Scientist: How does a small protein grip a surface of leucines, methionines and aromatic rings while also satisfying the charged groups and exposed backbone around it? That is the problem at this site on an Rrf2 family transcriptional regulator from Coriobacteriia.

The target sequence is: MKITRRTDYAIHLIADLAEQPDACLGLRLLADSHGVTYAFARTVQQGLLKSGIIQASRGINGGIKLAKSLESITLLEVFEAAQNPLDEAFGTKDFPWCKCNDDSCMSEGLWASVRQSMHDSLIKTTMKDLLKRRG

The starting binder, with 78 residues and two helices, is: SSESEEEENENFRNVLRYLIRLVQRQMRPLIKRMRKVKKRMKEGNSEEAQQELQALKLAMKLMMEFYKDLVEQLKRLS

Computed backbone of the complex, before any changes:
Amino acid sequence: MKITRRTDYAIHLIADLAEQPDACLGLRLLADSHGVTYAFARTVQQGLLKSGIIQASRGINGGIKLAKSLESITLLEVFEAAQNPLDEAFGTKDFPWCKCNDDSCMSEGLWASVRQSMHDSLIKTTMKDLLKRRG
Amino acid sequence: SSESEEEENENFRNVLRYLIRLVQRQMRPLIKRMRKVKKRMKEGNSEEAQQELQALKLAMKLMMEFYKDLVEQLKRLS
């Protein structure tokens, strides 16, 4: 299982916005603080906007902020918003289990069950559970 | 600055630790089921039991590779 650079930055961005939930923060300043290019940060921002994790405001005091609380943001949502699909996160492309075309294939059914169990865990885990910072 | 980067790395470590625990929780029932299938094979060999054991071995191999990759990522942040 490999966590992508986009997912890593998405987590950092969400953590920053959670520190100031009522403020709209500028993406360029946030990107600079994490040592990433503005272009890379915009790519991650677009995914988070499309998923409804963050929202944007226009104008002089514009910027981005969380669209919902950390307890409403699942870890699965963050993976999908960062374009880190569950199959790529688990690395199944590199290590295929079985390529049989039989619907009764035990190996495929077992893997589907394991994937579903992990998926169910990821939808129950929120960013509030993982970003327990005391500061 | 560097203090903010260490706090951000700690958040990422927490995600990695959670995923490691999740993978470990998936491996436990697979190990138990492999032991049961091996007992059935010793009592009487069946094609169904052999196929089930092979599927469980593949699932365990994948889970062990997930675990290894996550631990490697966590070590790089330490």

Colleague: Every structure and every effect on binding here is computed by a predictive model, not measured. Each variant is compared with the working design, meaning the best one so far.

Scientist: What happens with D69L, in the binder's second helix?

Colleague: Predicted affinity decreases sharply. Asp69 hydrogen-bonds to the backbone of target Met1 and rests against target Lys2. The variant cannot be placed reliably on the target. A leucine side chain cannot make that hydrogen bond, which may be the reason. The starting design stays.

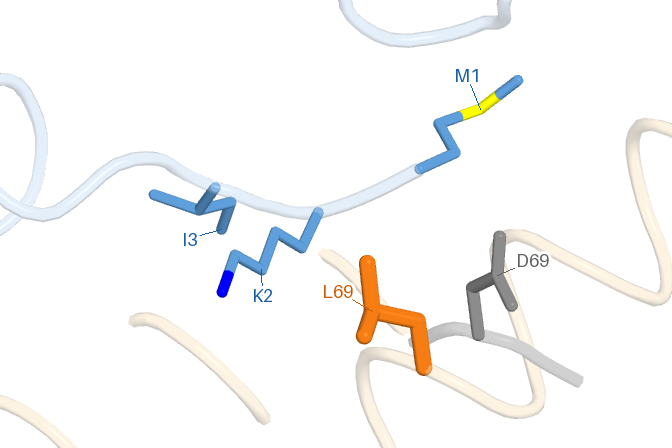
D69L beside target Met1, Lys2 and Ile3, with the old side chain gray, the new one orange and target residues blue. Throughout, dashed lines are the polar contacts of just the one model drawn; some don't hold up in repeat predictions, and the text doesn't count them.

Scientist: And Y18F, in the first helix?

Colleague: It is predicted to bind better and becomes the working design. Phe18 keeps the ring's contacts with target Leu75, Thr125 and Leu130, giving up the tyrosine's hydrogen bonds to target Thr125 and the Ser121 backbone. Perhaps those bonds do not repay the cost of stripping water from the hydroxyl. Binder Met63 also shifts from target Trp111 and Val114 to Phe90.

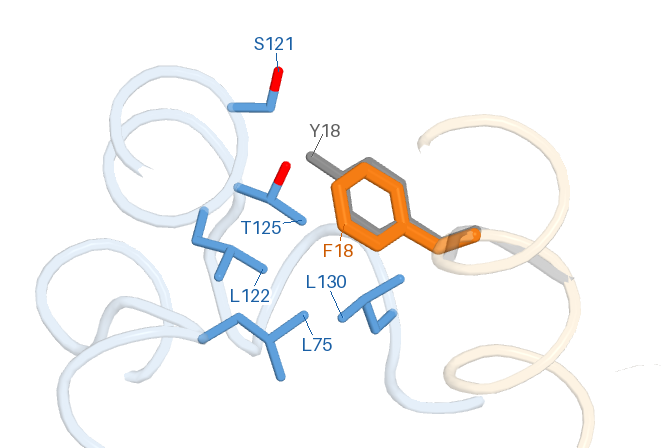
Y18F among target Leu75, Ser121, Thr125 and Leu130.

Scientist: What about F12H together with L58Y, one in each helix?

Colleague: The pair is predicted to be harmful. At binder position 12, contact with target Ile3 and Asp8 gives way to a hydrogen bond with Asp8. Position 58 moves from target Trp97 to Phe95, and binder Gln73 switches its hydrogen bond from the backbone of target Ile3 to that of Met1. Lost nonpolar contact may matter, but neither replacement can be blamed alone.

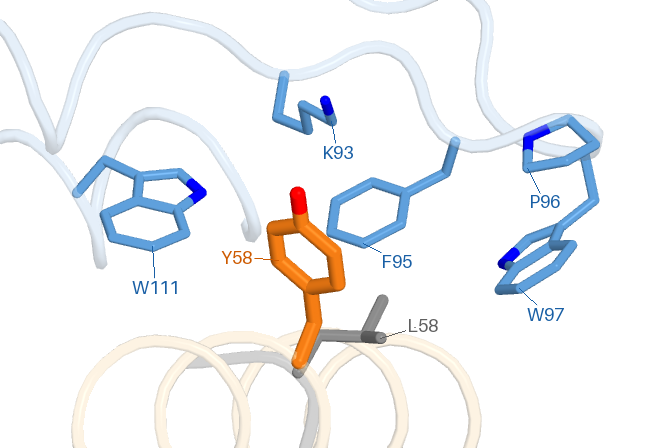
L58Y near target Phe95, Pro96 and Trp97.

Scientist: How does F66Y fare, in the second helix?

Colleague: Predicted affinity decreases. Phe66 lies against target Met1, Phe90 and Met118. Tyrosine keeps the first two, leaves Met118 and reaches target Ala89, hydrogen-bonding to its backbone. I infer that a hydroxyl is a poor fit in these oily surroundings, even with a partner.

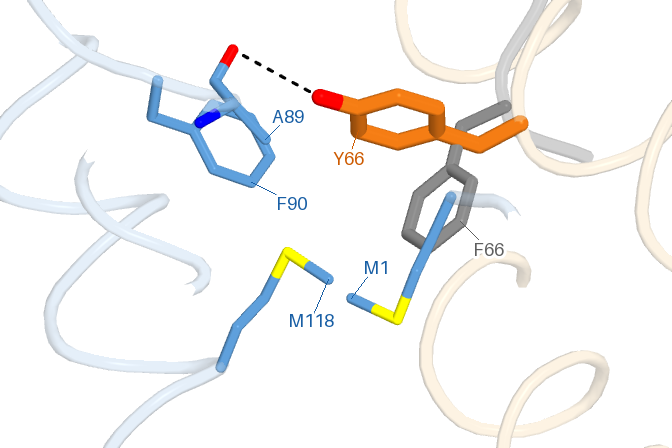
F66Y with target Met1, Ala89, Phe90 and Met118.

Scientist: Farther along that helix, what does E72Q do?

Colleague: It is predicted to be harmless, with no gain, so it is not kept. Glu72 has no consistent contact with the target, and glutamine only grazes target Lys2. The charge here seems to matter little.

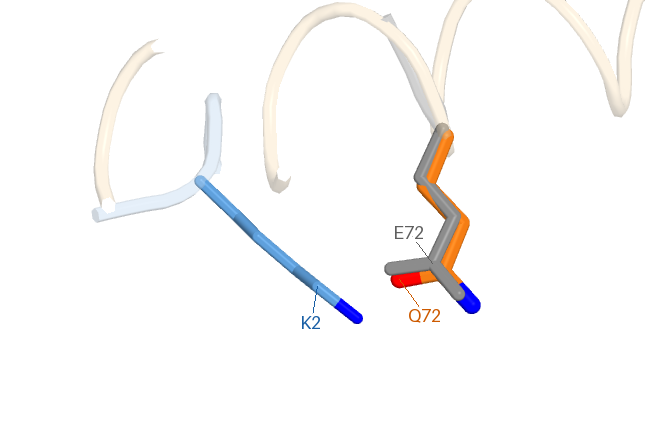
E72Q near target Lys2.

Scientist: And L58I?

Colleague: Predicted affinity is essentially unchanged. Both isomers lean on target Trp97, which apparently accepts either branching pattern. Leu58 stays.

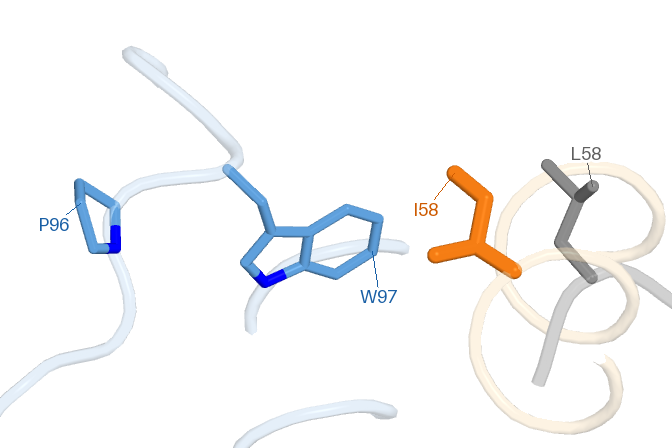
L58I beside target Pro96 and Trp97.

Scientist: What comes of Q73M, near the end of the second helix?

Colleague: That variant is predicted to bind worse. Gln73 lies along target Lys2 and Ile3 and hydrogen-bonds to the Ile3 backbone, whereas methionine merely brushes Ile3. Exposed backbone offers polar partners, so an amide probably suits it better than a nonpolar chain of similar length.

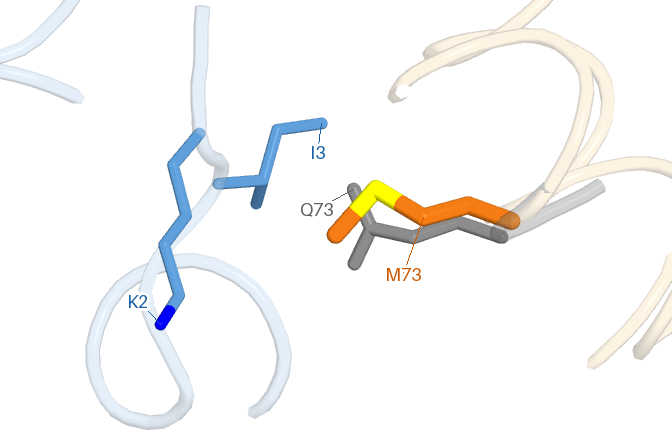
Q73M beside target Lys2 and Ile3.

Scientist: What does F66L do?

Colleague: It is predicted to be harmful. Leucine still meets target Met1 and Phe90 but not Met118. Other contacts rearrange, with binder Leu19 trading target Phe79 for Met1. Leucine's short, forked shape may fill this space less well, though the contacts do not single out a cause.

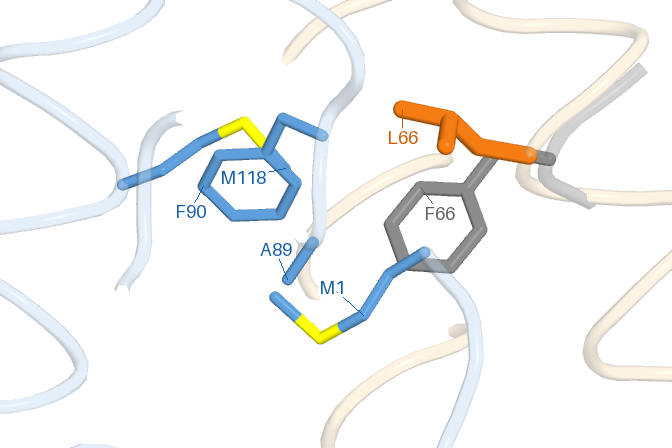
F66L with target Met1, Phe90 and Met118.

Scientist: How about L16E, in the first helix?

Colleague: The prediction is neutral, and Leu16 stays. Leucine only skims target Ile3, while glutamate makes fuller contact with it. Binder Val15 also gains target Ile3, and binder Glu10 reaches target Lys132. Added contacts evidently need not improve a design.

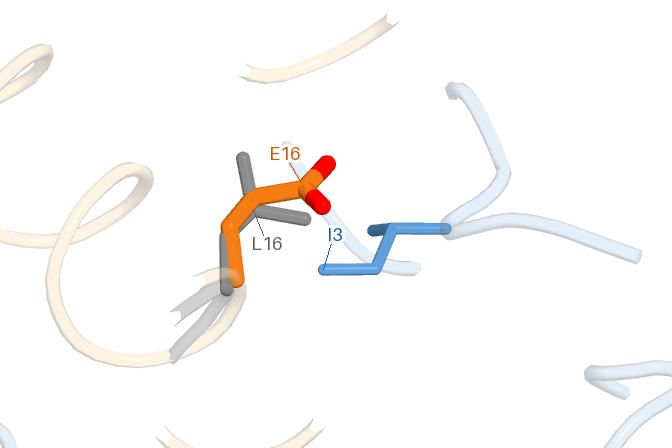
L16E next to target Ile3.

Scientist: And F66I combined with D69N?

Colleague: Predicted affinity decreases. Ile66 retains target Met1 and Phe90 but loses Met118. Asn69 hardly reaches target Met1, lacking both the aspartate's backbone hydrogen bond and its contact with target Lys2. Either replacement could be responsible.

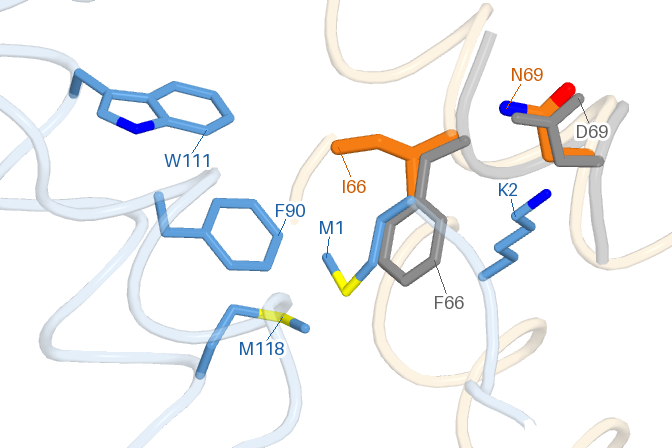
F66I and D69N with target Met1, Lys2, Phe90 and Met118.

Scientist: At the same positions, what about F66V with D69W?

Colleague: This variant is predicted to bind far worse, and its placement is too uncertain to describe new contacts. Valine offers much less bulk to target Met1, Phe90 and Met118, while tryptophan puts a large ring where aspartate bonds to the target backbone. Both are plausible causes.

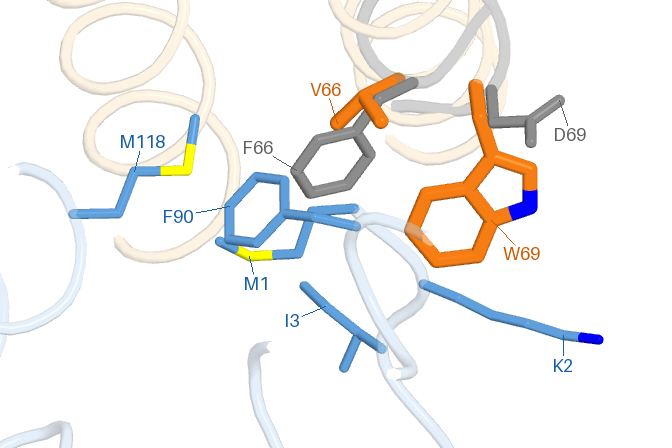
F66V and D69W with target Met1, Lys2, Ile3, Phe90 and Met118.

Scientist: What happens with E7K and V15K, both in the first helix?

Colleague: They are predicted to be very harmful, leaving no dependable bound arrangement. In the working design, Glu7 forms a salt bridge with target Arg134, and Val15 nestles against target Ile11 and Leu130. One lysine would face a like charge and the other would bring charge into a nonpolar patch, but their effects cannot be separated.

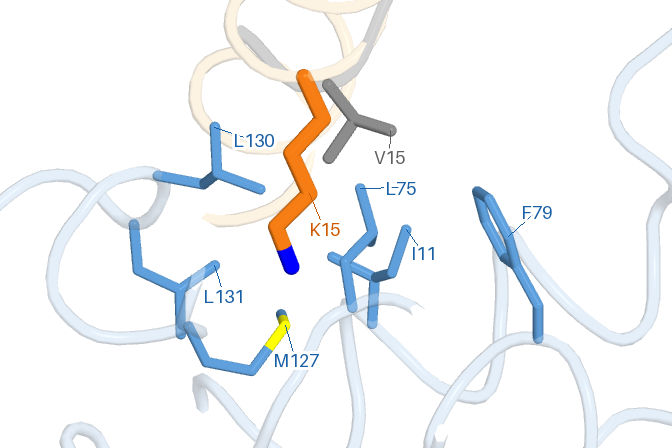
V15K, overlaid on the earlier design's pose, among target Ile11, Leu75, Phe79 and Leu130.

Scientist: And L19A with Q26I, in the same helix?

Colleague: Predicted affinity decreases steeply, and no trustworthy complex emerges. Leu19 contacts target Ile3 and Phe79, and Gln26 hydrogen-bonds to target Ser117. Alanine might leave a cavity, and isoleucine cannot supply that bond. Either loss may contribute.

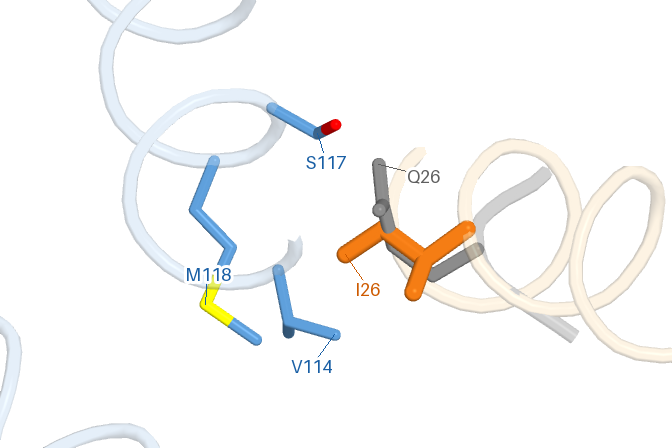
Q26I near target Val114, Ser117 and Met118.

Scientist: How about L22S with Q26R?

Colleague: That pair is predicted to bind much worse, again without a reliable placement. Leu22 sits against target Met118, Ser121 and Leu122, a surface that small, polar serine would probably cover poorly. Arginine is charged and longer than glutamine, so it may fit badly beside target Ser117. The share of each is unknown.

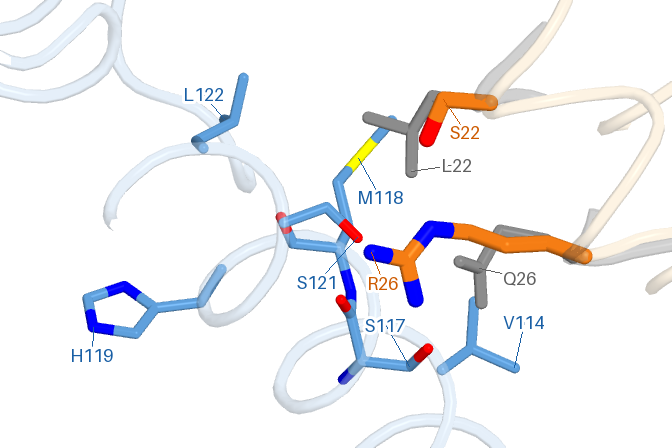
Q26R and L22S, overlaid on the earlier design's pose, with target Ser117, Met118, Ser121 and Leu122.

Scientist: What does V15I do?

Colleague: It is predicted to be harmful. Isoleucine touches target Ile11 and Leu130 just as valine does, but binder Asp69 and Gln73 both lose contact with target Lys2, among other shifts. The extra carbon may nudge the binder out of a snug fit. The working design still carries only Y18F.

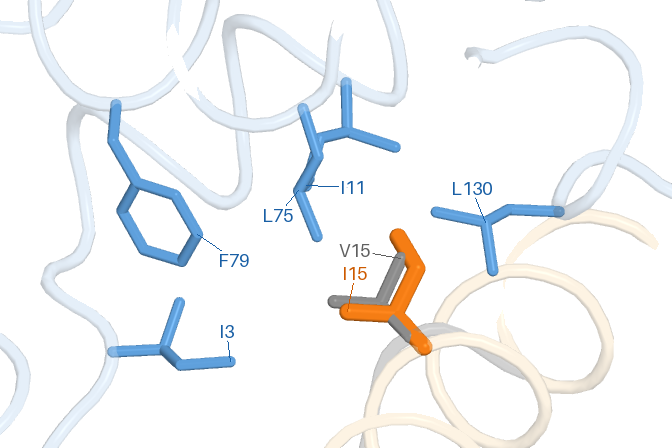
V15I among target Ile3, Ile11, Phe79 and Leu130.

Scientist: And F12M together with F66M?

Colleague: Predicted affinity increases, and both enter the working design. Where Phe12 meets target Ile3 and Asp8, Met12 meets target Asp8, Ile11 and His12. Met66 keeps target Met1 and Phe90 and exchanges Met118 for Trp111. Binder Gln26 and Leu30 gain target Val114 and Leu110 respectively, while some contacts go, including a backbone hydrogen bond between binder Glu8 and target His12. Flexible nonpolar chains may follow this surface better than rigid rings, but the credit belongs to the pair.

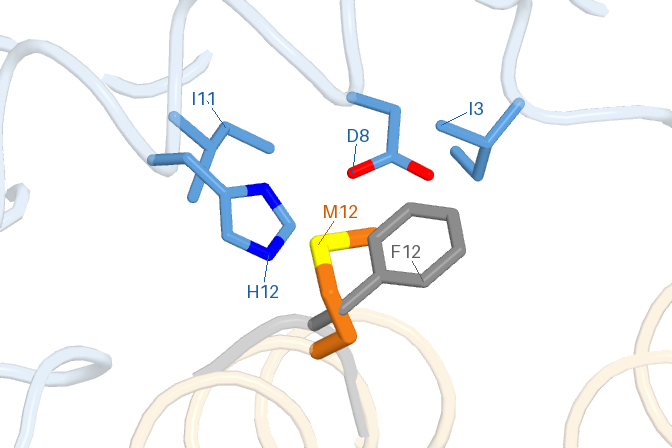
F12M with target Ile3, Asp8, Ile11 and His12.

Scientist: What about E8A and Q51M, one in each helix?

Colleague: Together they are predicted to be harmless but no help, and neither is kept. Glu8 touches target His12 and hydrogen-bonds to target His34, yet sits near the like charge of target Asp16. Alanine just grazes His12, so the lost bond and the relieved repulsion may cancel. Binder position 51 scarcely reaches target Met106 with either side chain.

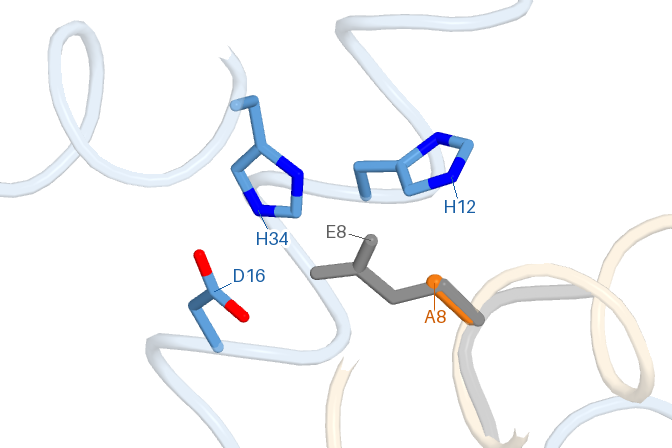
E8A near target His12, Asp16 and His34.

Scientist: How does L22I fare?

Colleague: It is predicted to bind worse, so Leu22 stays. Both isomers contact target Met118, Ser121 and Leu122, so the local contacts do not explain it. Elsewhere, binder Leu58 loses target Trp97 and binder Leu16 gains target Ile3. Branching nearer the backbone might alter how the helix sits.

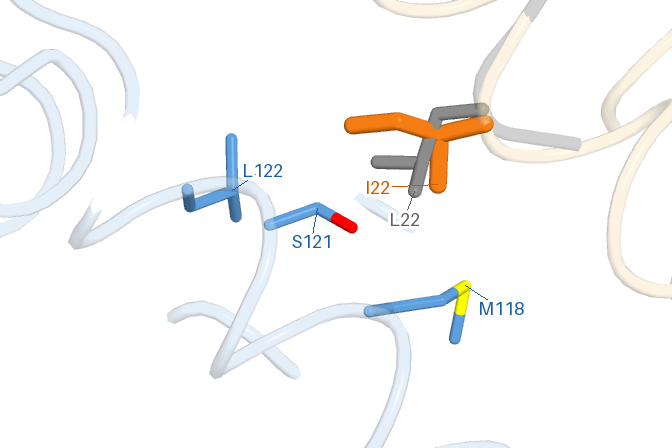
L22I against target Met118, Ser121 and Leu122.

Scientist: And A59V, in the second helix?

Colleague: It is predicted to be helpful and is carried forward. Ala59 touches target Leu110, while valine reaches both Leu110 and Trp111, probably filling spare nonpolar space. Binder Leu30 gains target Val114 and binder Met66 gains target Met118, although binder Leu19 loses target Phe79.

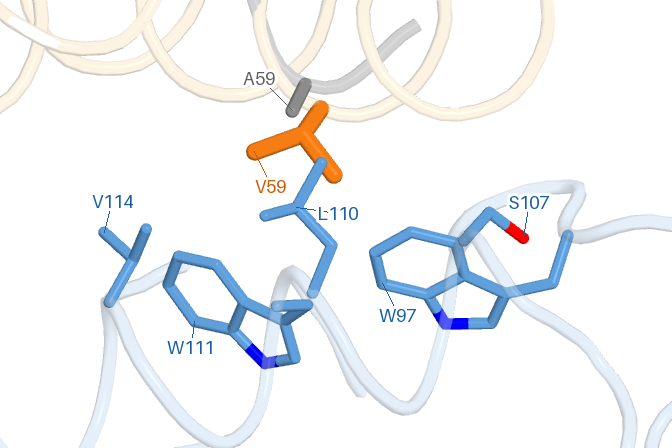
A59V with target Trp97, Leu110, Trp111 and Val114.

Scientist: Which design comes out best overall?

Colleague: The one carrying F12M, Y18F, A59V and F66M. It is predicted to bind far better than the start, and its interface is modelled with confidence.

Its sequence is: SSESEEEENENMRNVLRFLIRLVQRQMRPLIKRMRKVKKRMKEGNSEEAQQELQALKLVMKLMMEMYKDLVEQLKRLS

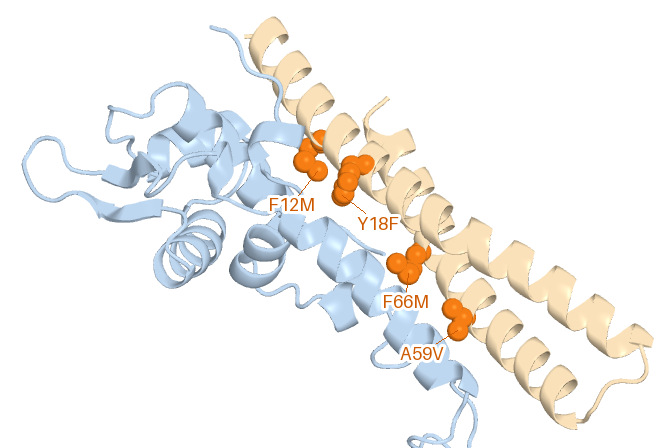
The whole final complex, with the target pale blue, the binder pale orange and side chains that differ from the start as orange spheres.

Scientist: So what does this target want from a binder?

Colleague: The predictions favor a closely fitted nonpolar face across both helices. On the binder's first helix, that means Val15 against target Ile11 and Leu130, a ring without a hydroxyl at position 18, and Leu22 against target Met118 and Leu122, with binder Leu19 covering target Met1 and Ile3. On the second, they favor valine over alanine at position 59, beside target Leu110 and Trp111. Flexible methionines at binder positions 12 and 66 are favored as a pair.

They also favor polar side chains where the target exposes its N-terminal backbone, supplied by binder Asp69 and Gln73. Binder Gln26 adds a hydrogen bond to target Ser117, though its own worth is never isolated. Binder positions 16 and 72 look tolerant, as do 8 and 51 when changed together, and 58 accepts isoleucine.

Scientist: And what should a binder avoid?

Colleague: The predictions disfavor nonpolar replacements at 69 and 73, tyrosine or leucine at 66, and even the modest change to isoleucine at 15 or 22. Charge at 15 and small side chains at 19 or 22 look risky too, though that evidence comes only from paired replacements. Within the nonpolar face, shape appears to count for more than an extra hydrogen bond.